The target was the Mu-like prophage FluMu N-terminal domain-containing protein from Azospirillum.

Target sequence: MAKLRLLATVKVAKETTLRPGAVIEVKDPEDEQAASLVARGFARWVKPGDEAEGEALPLDRIIAAIGKLDPANAKHFKGGKPELKALGDVLGADITADQRDQAWAALQG

Starting nanobody (VHH), numbered sequentially along the chain: QLQLVESGGGLVQAGGSMRLSCAASRNVRNLWMGWHRQAPGKQRELVAKILGHVPDYADSVKGRFTISRDNTKNTVYLQMNSLKVEDTAVYYCAAYRVSLPPYYWGQGTQVTVSS

Here is the predicted structure of the unmutated complex.
Amino acid sequence: MAKLRLLATVKVAKETTLRPGAVIEVKDPEDEQAASLVARGFARWVKPGDEAEGEALPLDRIIAAIGKLDPANAKHFKGGKPELKALGDVLGADITADQRDQAWAALQG
Amino acid sequence: QLQLVESGGGLVQAGGSMRLSCAASRNVRNLWMGWHRQAPGKQRELVAKILGHVPDYADSVKGRFTISRDNTKNTVYLQMNSLKVEDTAVYYCAAYRVSLPPYYWGQGTQVTVSS
């Protein structure tokens, strides 16, 4: 089973749009849709051992995105931490909990 | 209970500069701090906010205003440069907690920019 990481915002179904950094599974590595995405530079194959590497976003971009959130909005913060979905909406890319936690810790000093 | 006291407002000519200060009655190191303003007949709007050392600005003030904080003095500042008549408003200092509704507001300081 092969995996693709998106490098662009891609509409994959009528009501499903994925962002840079999203990983999707592809059962058939010769799938025409997957090959098209790769050929157009909208995705890349994820090698074994590289699945956990997220899109390389500078920590400073993530810190700045936290600064744009609304502290009174419950959709932006849960349990006193920034929500991944809200950060993704500001960044235009999915990030991992580890990336969020590193940025949040840097702001807590 | 947290109290916020603004100072530094007044009358200034267009193109001029002014610095607002907001003194907090207790430690605000972990709080978002910010400035809002309300012009006559308009809704109160966010001008600038800061968490840690990360500022965020309304588009209308970017490049002209700078928010900063001195946590040893529990004080937040708003440096306003290149002031315009449309910056005329009552400026309010605010502090807020994440995911909780308690906003703390100062009483406001008037800034009047004359042409």
């Amino acid at each position: 089973m092969a995996k693709l990481r998106l490098l662009a915002t891609v509409k994959v179904a009528k009501e499903t749009t994925l962002r840079p950094g999203a990983v999707i599974e592809v059962k058939d590595p010769e799938d025409e849709q997957a090959a098209s995405l790769v050929a157009r530079g909208f995705a890349r194959w994820v090698k074994p051992g590289d699945e956990a590497e997220g899109e390389a976003l500078p920590l400073d971009r993530i810190i700045a995105a936290i600064g744009k959130l609304d502290p009174a909005n419950a959709k932006h913060f849960k349990g006193g931490k920034p929500e991944l979905k809200a950060l993704g909406d500001v960044l235009g890319a999915d990030i991992t909990a580890d990336q969020r936690d590193q940025a949040w810790a840097a702001l807590q000093g | 209970q947290l109290q916020l006291v603004e100072s530094g407002g007044g009358l200034v000519q267009a193109g001029g500069s002014m610095r607002l200060s907001c003194a907090a009655s207790r430690n605000v190191r972990n709080l978002w701090m910010g400035w809002h303003r309300q012009a006559p007949g308009k809704q109160r709007e966010l001008v600038a906010k800061i968490l840690g050392h990360v500022p965020d600005y309304a588009d209308s003030v970017k490049g002209r205003f700078t928010i900063s904080r001195d946590n040893t003095k529990n004080t937040v500042y708003l440096q306003m440069n290149s002031l315009k008549v449309e910056d005329t408003a009552v400026y309010y200092c605010a502090a807020y907690r994440v995911s909780l509704p308690p906003y703390y507001w100062g009483q406001g300081t008037q800034v009047t920019v004359s042409s």

All structures and binding effects here are model predictions, so experiments might show something different.

The first mutant, W32→F + H53→Y, ranked better than the starting design. In CDR1, the smaller F32 covered the same target residues as the tryptophan: G67, P71 and F77. In CDR2, H53 had lacked a stable partner, whereas Y53 reached the target's helical I63. Binder K49 also gained contact with target P71, and binder V54 with target A64. Better hydrophobic packing is a plausible explanation, though neither replacement was tested alone. This mutant became the reference, the best design so far and the basis for the next comparison.

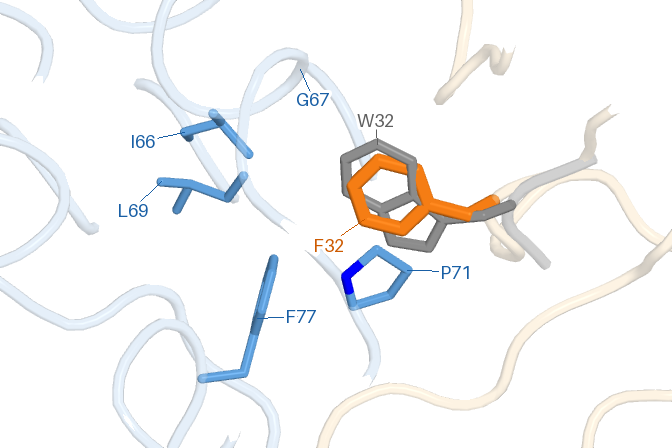
W32→F, with the old side chain in gray, the new one in orange, and target I66, G67, L69, P71 and F77 in blue. Here and below, any dashes link polar atoms that lie close in one sampled model; the description keeps to bonds found in a majority of the models.

M33→V left the ranking about where it was. Neither side chain at this CDR1 position engaged the target consistently, and the reference kept its methionine.

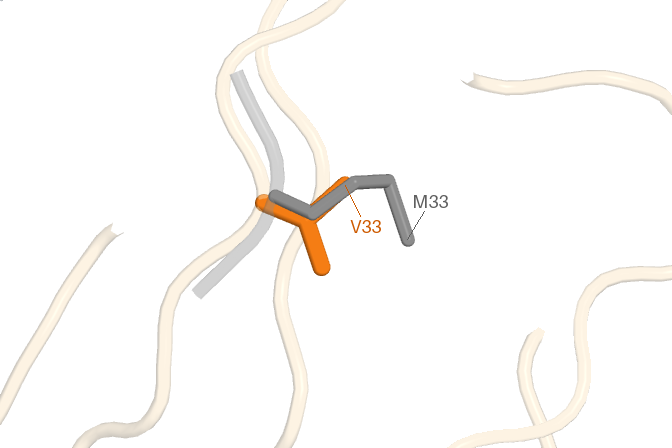
M33→V, with no target residue near enough to draw.

L51→Y + S99→D ranked far worse and was dropped. In the reference, L51 in CDR2 lay against target L107, and S99 in CDR3 against target F77. The mutant could not be placed reliably on the target, so there were no new contacts to read. Tyrosine may have been too bulky, or aspartate may have been costly to bury beside an aromatic ring.

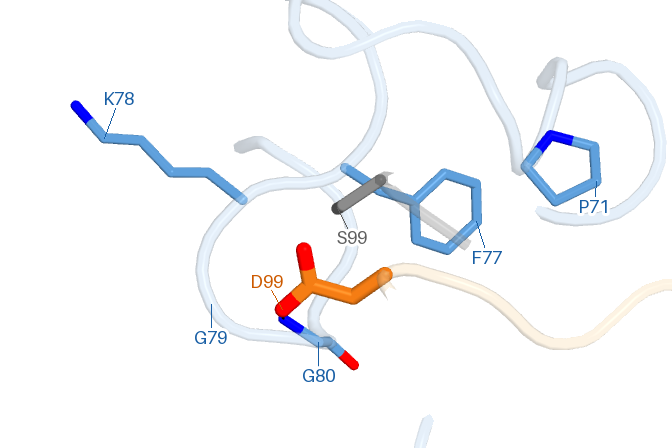
S99→D beside target P71, F77, K78, G79 and G80.

With P102→Q, the nanobody outperformed the reference in silico, and the replacement was kept. Neither proline nor glutamine at this CDR3 position made a lasting contact with the target, so the contacts did not explain the gain. Proline restricts the backbone, and removing it may have let the loop settle differently.

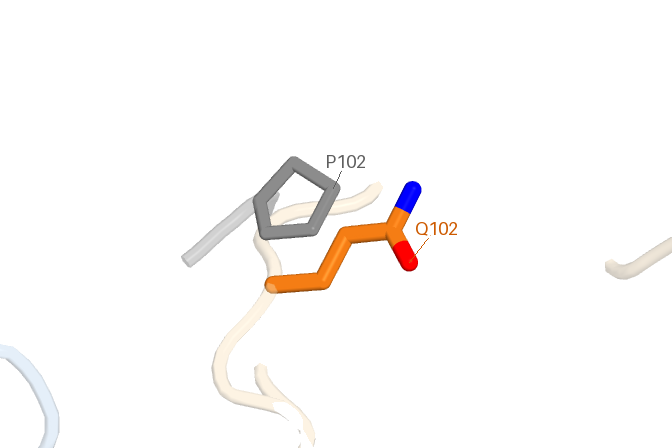
P102→Q, with the old binder overlaid on the new pose and no target residue within drawing range.

S99→K was expected neither to help nor to hurt, and was set aside. The serine by now only grazed target G80, and the longer lysine brushed G80 and Q108. Binder V54 picked up target I63, with no evident benefit.

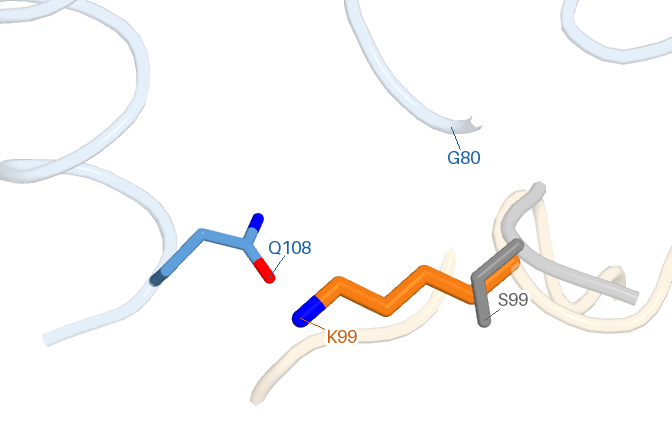
S99→K near target G80 and Q108.

G52→S, in CDR2, was expected to enhance affinity and joined the reference. Serine, like glycine, made only glancing contact with target L107, but its neighbors changed partners. Binder Y53 gained packing against L107, while binder V54 lost target A64 and G67. Serine allows fewer backbone conformations than glycine, which may have favored a loop shape that laid the tyrosine across both I63 and L107 of the target.

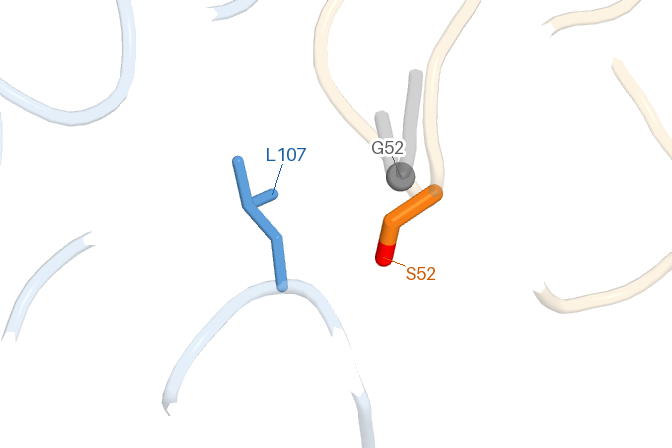
G52→S next to target L107.

The L100→E mutant ranked level with the reference and was not adopted. This CDR3 position had no regular target partner in either form, which may be why trading a hydrophobic side chain for a charged one mattered so little.

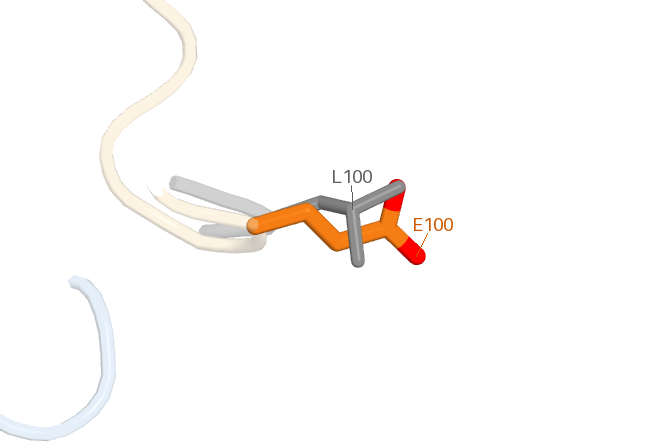
L100→E, with no target residue close enough to show.

Y96→F ranked better and became the new reference. Both rings at this CDR3 position rested on the target's loop residues P71 and A72, and removing the hydroxyl plausibly suited that nonpolar surface. Binder N30 in CDR1 also gained a hydrogen bond to the backbone of target G109, so some of the benefit may have come from a small shift in how the nanobody sat.

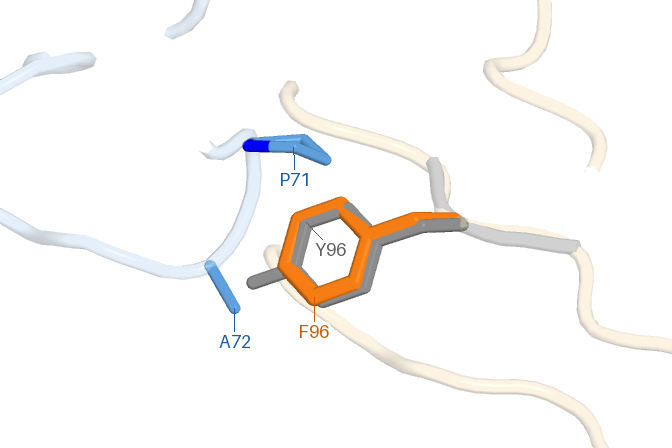
Y96→F against target P71 and A72.

D56→Q was expected to reduce affinity sharply, so D56 stayed. This CDR2 aspartate lay against target K68 and had formed a salt bridge with it in the starting design. With glutamine, no dependable binding arrangement emerged. Glutamine is neutral and longer, so a lost charge match with the lysine is a likely cause, although length could also have mattered.

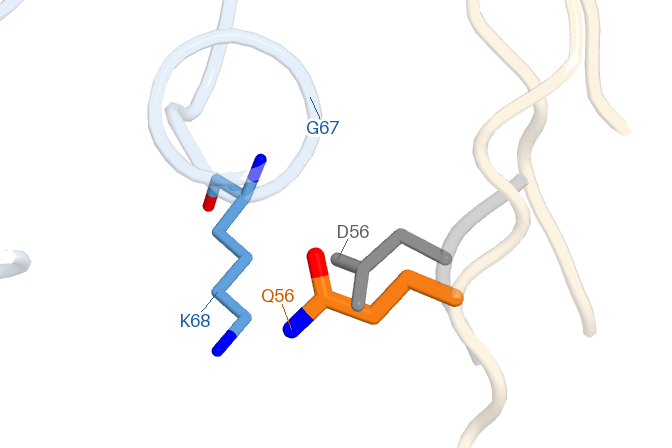
D56→Q beside target G67 and K68.

F96→V underperformed in silico and was discarded. Valine still touched target P71 but no longer reached A72, and the hydrogen bond from binder N30 to target G109 disappeared. A short, branched side chain apparently could not span the patch as the ring had, despite being hydrophobic.

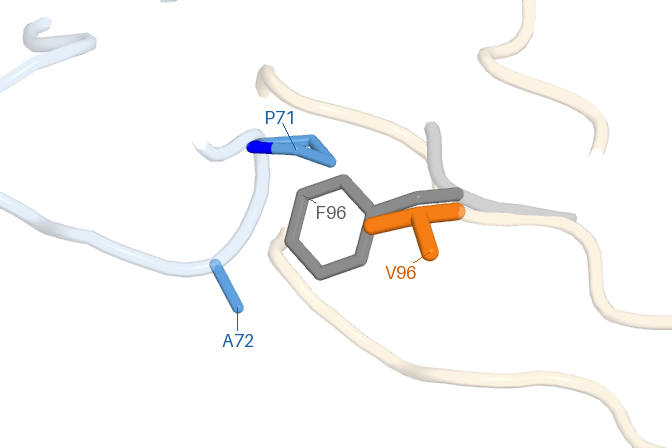
F96→V with target P71 and A72.

The CDR3 pair R97→D + S99→K outperformed the reference in silico, and both replacements were carried forward. Position 97 had no persistent target contact before or after, and position 99 still only skimmed target G80, so the contacts offered no explanation. S99→K alone had been neutral in an earlier reference. That hints at R97→D or the combination, perhaps through the loop's charge distribution, but D97 was never tested by itself.

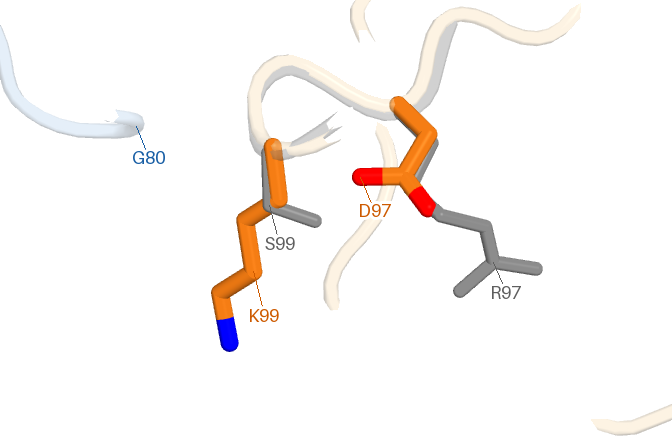
R97→D + S99→K near target G80.

V98→I ranked worse, and the valine was retained. Both side chains at this CDR3 position nestled among target P71, F77, G80 and W104. Since the partners were unchanged, the contacts alone did not account for the loss, but the site may have been too snug for an extra carbon.

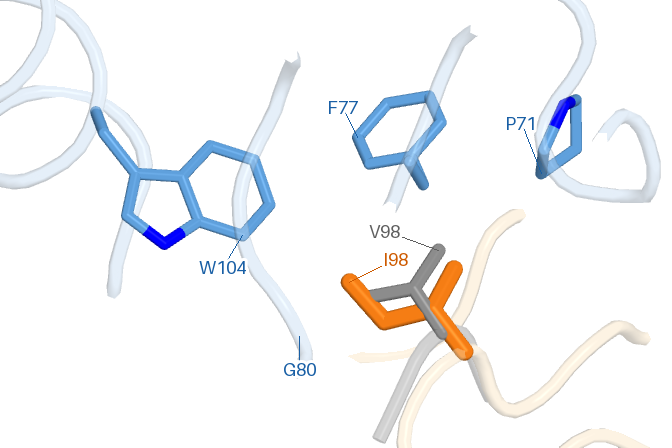
V98→I among target P71, F77, G80 and W104.

Y53→H made no clear difference to the ranking, and the reference kept Y53. The tyrosine's packing against target I63 and L107 dwindled to light contact with the smaller histidine. Close packing here therefore seemed dispensable in this background, a reason for caution in crediting earlier gains to Y53.

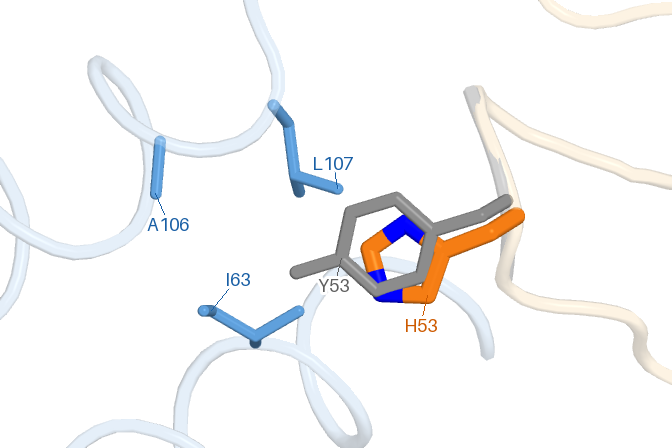
Y53→H beside target I63, A106 and L107.

F96→Y + V98→A was expected to hurt substantially and was rejected. Y96 stayed on target P71 and hydrogen-bonded to its backbone, but let go of A72. A98 kept target F77 and G80 while losing P71 and W104, and binder R29 and N30 both lost their hold on target G109. Tyrosine had already ranked below phenylalanine at 96, and alanine probably underfilled the valine's site, so both may have contributed. The new hydrogen bond did not rescue the mutant.

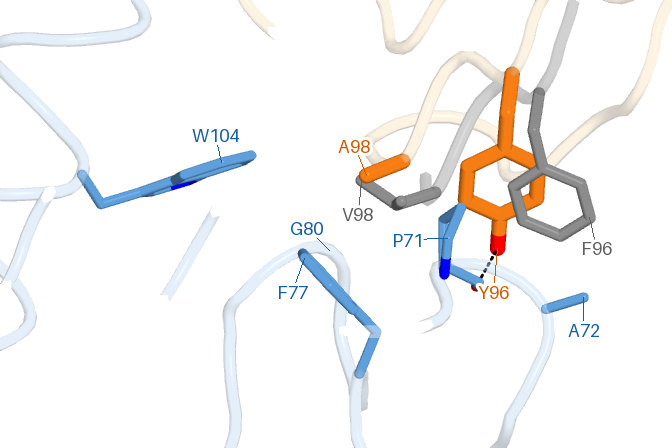
F96→Y + V98→A with target P71, A72, F77, G80 and W104.

For V28→T + L31→M, predicted affinity was essentially unchanged, and neither replacement was kept. These CDR1 positions had no steady partner on the target before or after.

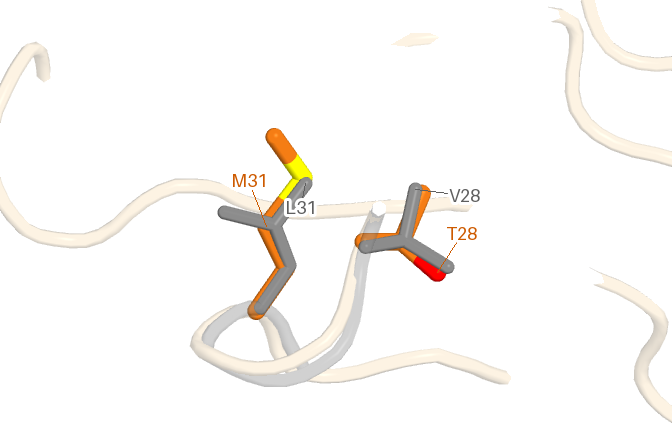
V28→T + L31→M, with no target residue near enough to appear.

F96→L + V98→Y underperformed by a wide margin in silico, leaving the reference as it was. L96 still reached target P71 and A72, while Y98 held F77, G80 and W104 but lost P71. Binder K49 also lost its packing against P71, and binder R29 and N30 parted from target G109. A regained salt bridge between binder D56 and target K68 did not compensate. The large tyrosine may have pushed the interface out of register, though losing the ring at 96 could share the blame.

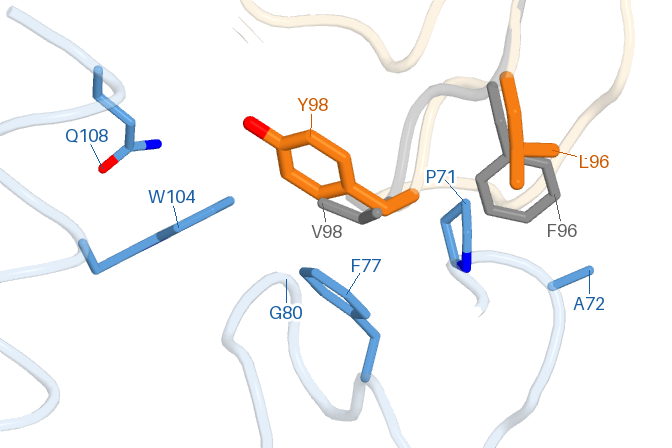
F96→L + V98→Y amid target P71, A72, F77, G80, W104 and Q108.

V98→W + K99→H ranked far worse and was not taken further. Tryptophan met the same target residues as valine, and H99 gave up the lysine's faint contact with target G80. Binder F32 gained contact with target G67, but binder R29 and N30 again lost target G109. Crowding at 98 would fit the isoleucine result, although an effect of the histidine could not be excluded.

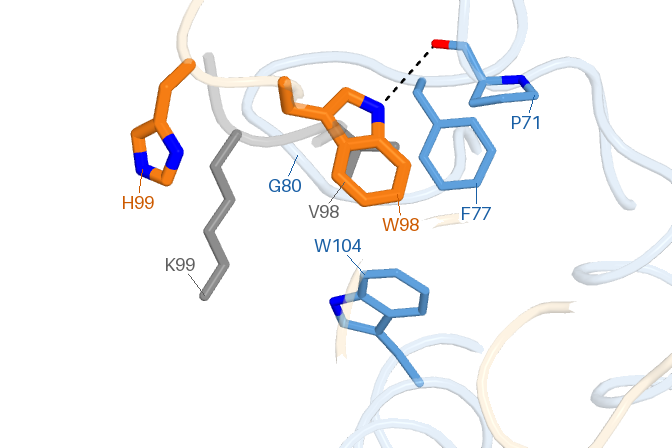
V98→W + K99→H with target P71, F77, G80 and W104.

Y53→R ranked on a par with the reference, so the tyrosine remained. Where the ring had packed against target I63 and L107, arginine only brushed I63, A106 and L107. As with histidine, looser contact carried no clear cost, suggesting a tolerant position.

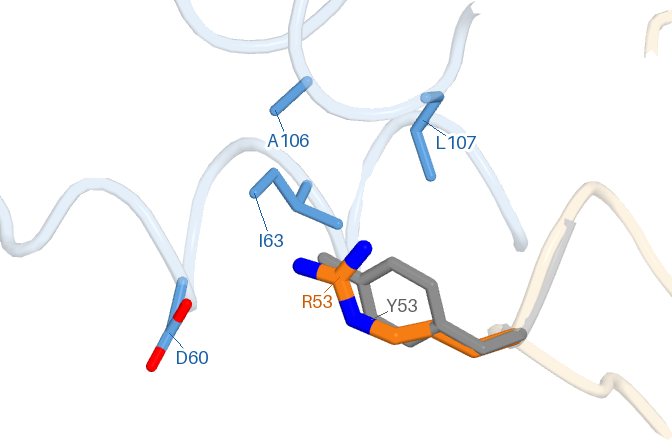
Y53→R near target D60, I63, A106 and L107.

The best design overall carried W32→F + G52→S + H53→Y + Y96→F + R97→D + S99→K + P102→Q. It ranked far better than the starting nanobody, and its interface was predicted with confidence.

Final sequence: QLQLVESGGGLVQAGGSMRLSCAASRNVRNLFMGWHRQAPGKQRELVAKILSYVPDYADSVKGRFTISRDNTKNTVYLQMNSLKVEDTAVYYCAAFDVKLPQYYWGQGTQVTVSS

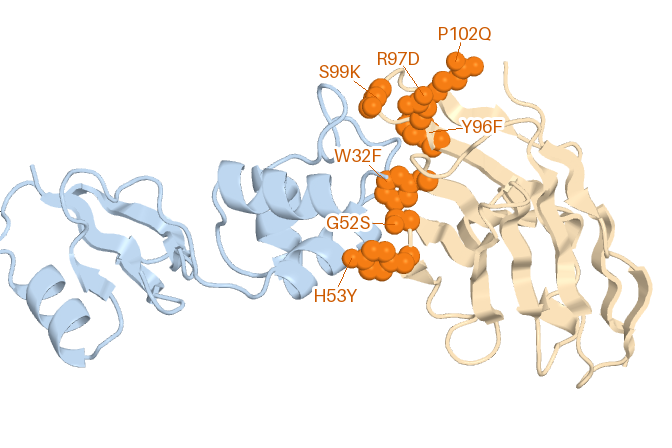
The whole final complex, with the target in pale blue, the binder in pale orange and the side chains that differ from the start as orange spheres.

Taken together, the predictions favored closely sized nonpolar side chains against the target's P71, A72, F77, G80 and W104. Binder position 98 did best as valine: isoleucine ranked worse, and every pair containing alanine, tyrosine or tryptophan there ranked far worse. At binder position 96, phenylalanine beat both tyrosine and valine, pointing to a ring without a hydroxyl. Binder F32 and Y103 completed this patch, although their individual contributions were not isolated.

On the CDR2 side, the predictions favored keeping the acidic D56 beside target K68. Binder L51 lay against target W104 and L107, and the only mutant that changed it fared badly, albeit with a second replacement. Serine was preferred to glycine at binder position 52, while 53 accepted tyrosine, histidine or arginine. Binder K49, never varied, hydrogen-bonded to the backbone of target G67 and L69. In CDR1, R29 and N30 held target G109, a link lost in several poorly ranked mutants.

The predictions also favored Q102 and the D97 and K99 pair in the binder's CDR3, despite little or no target contact, whereas the replacements tried at 28, 31, 33 and 100 were neutral. The main things they argued against were resizing V98, shrinking F96 or restoring its hydroxyl, and neutralizing D56.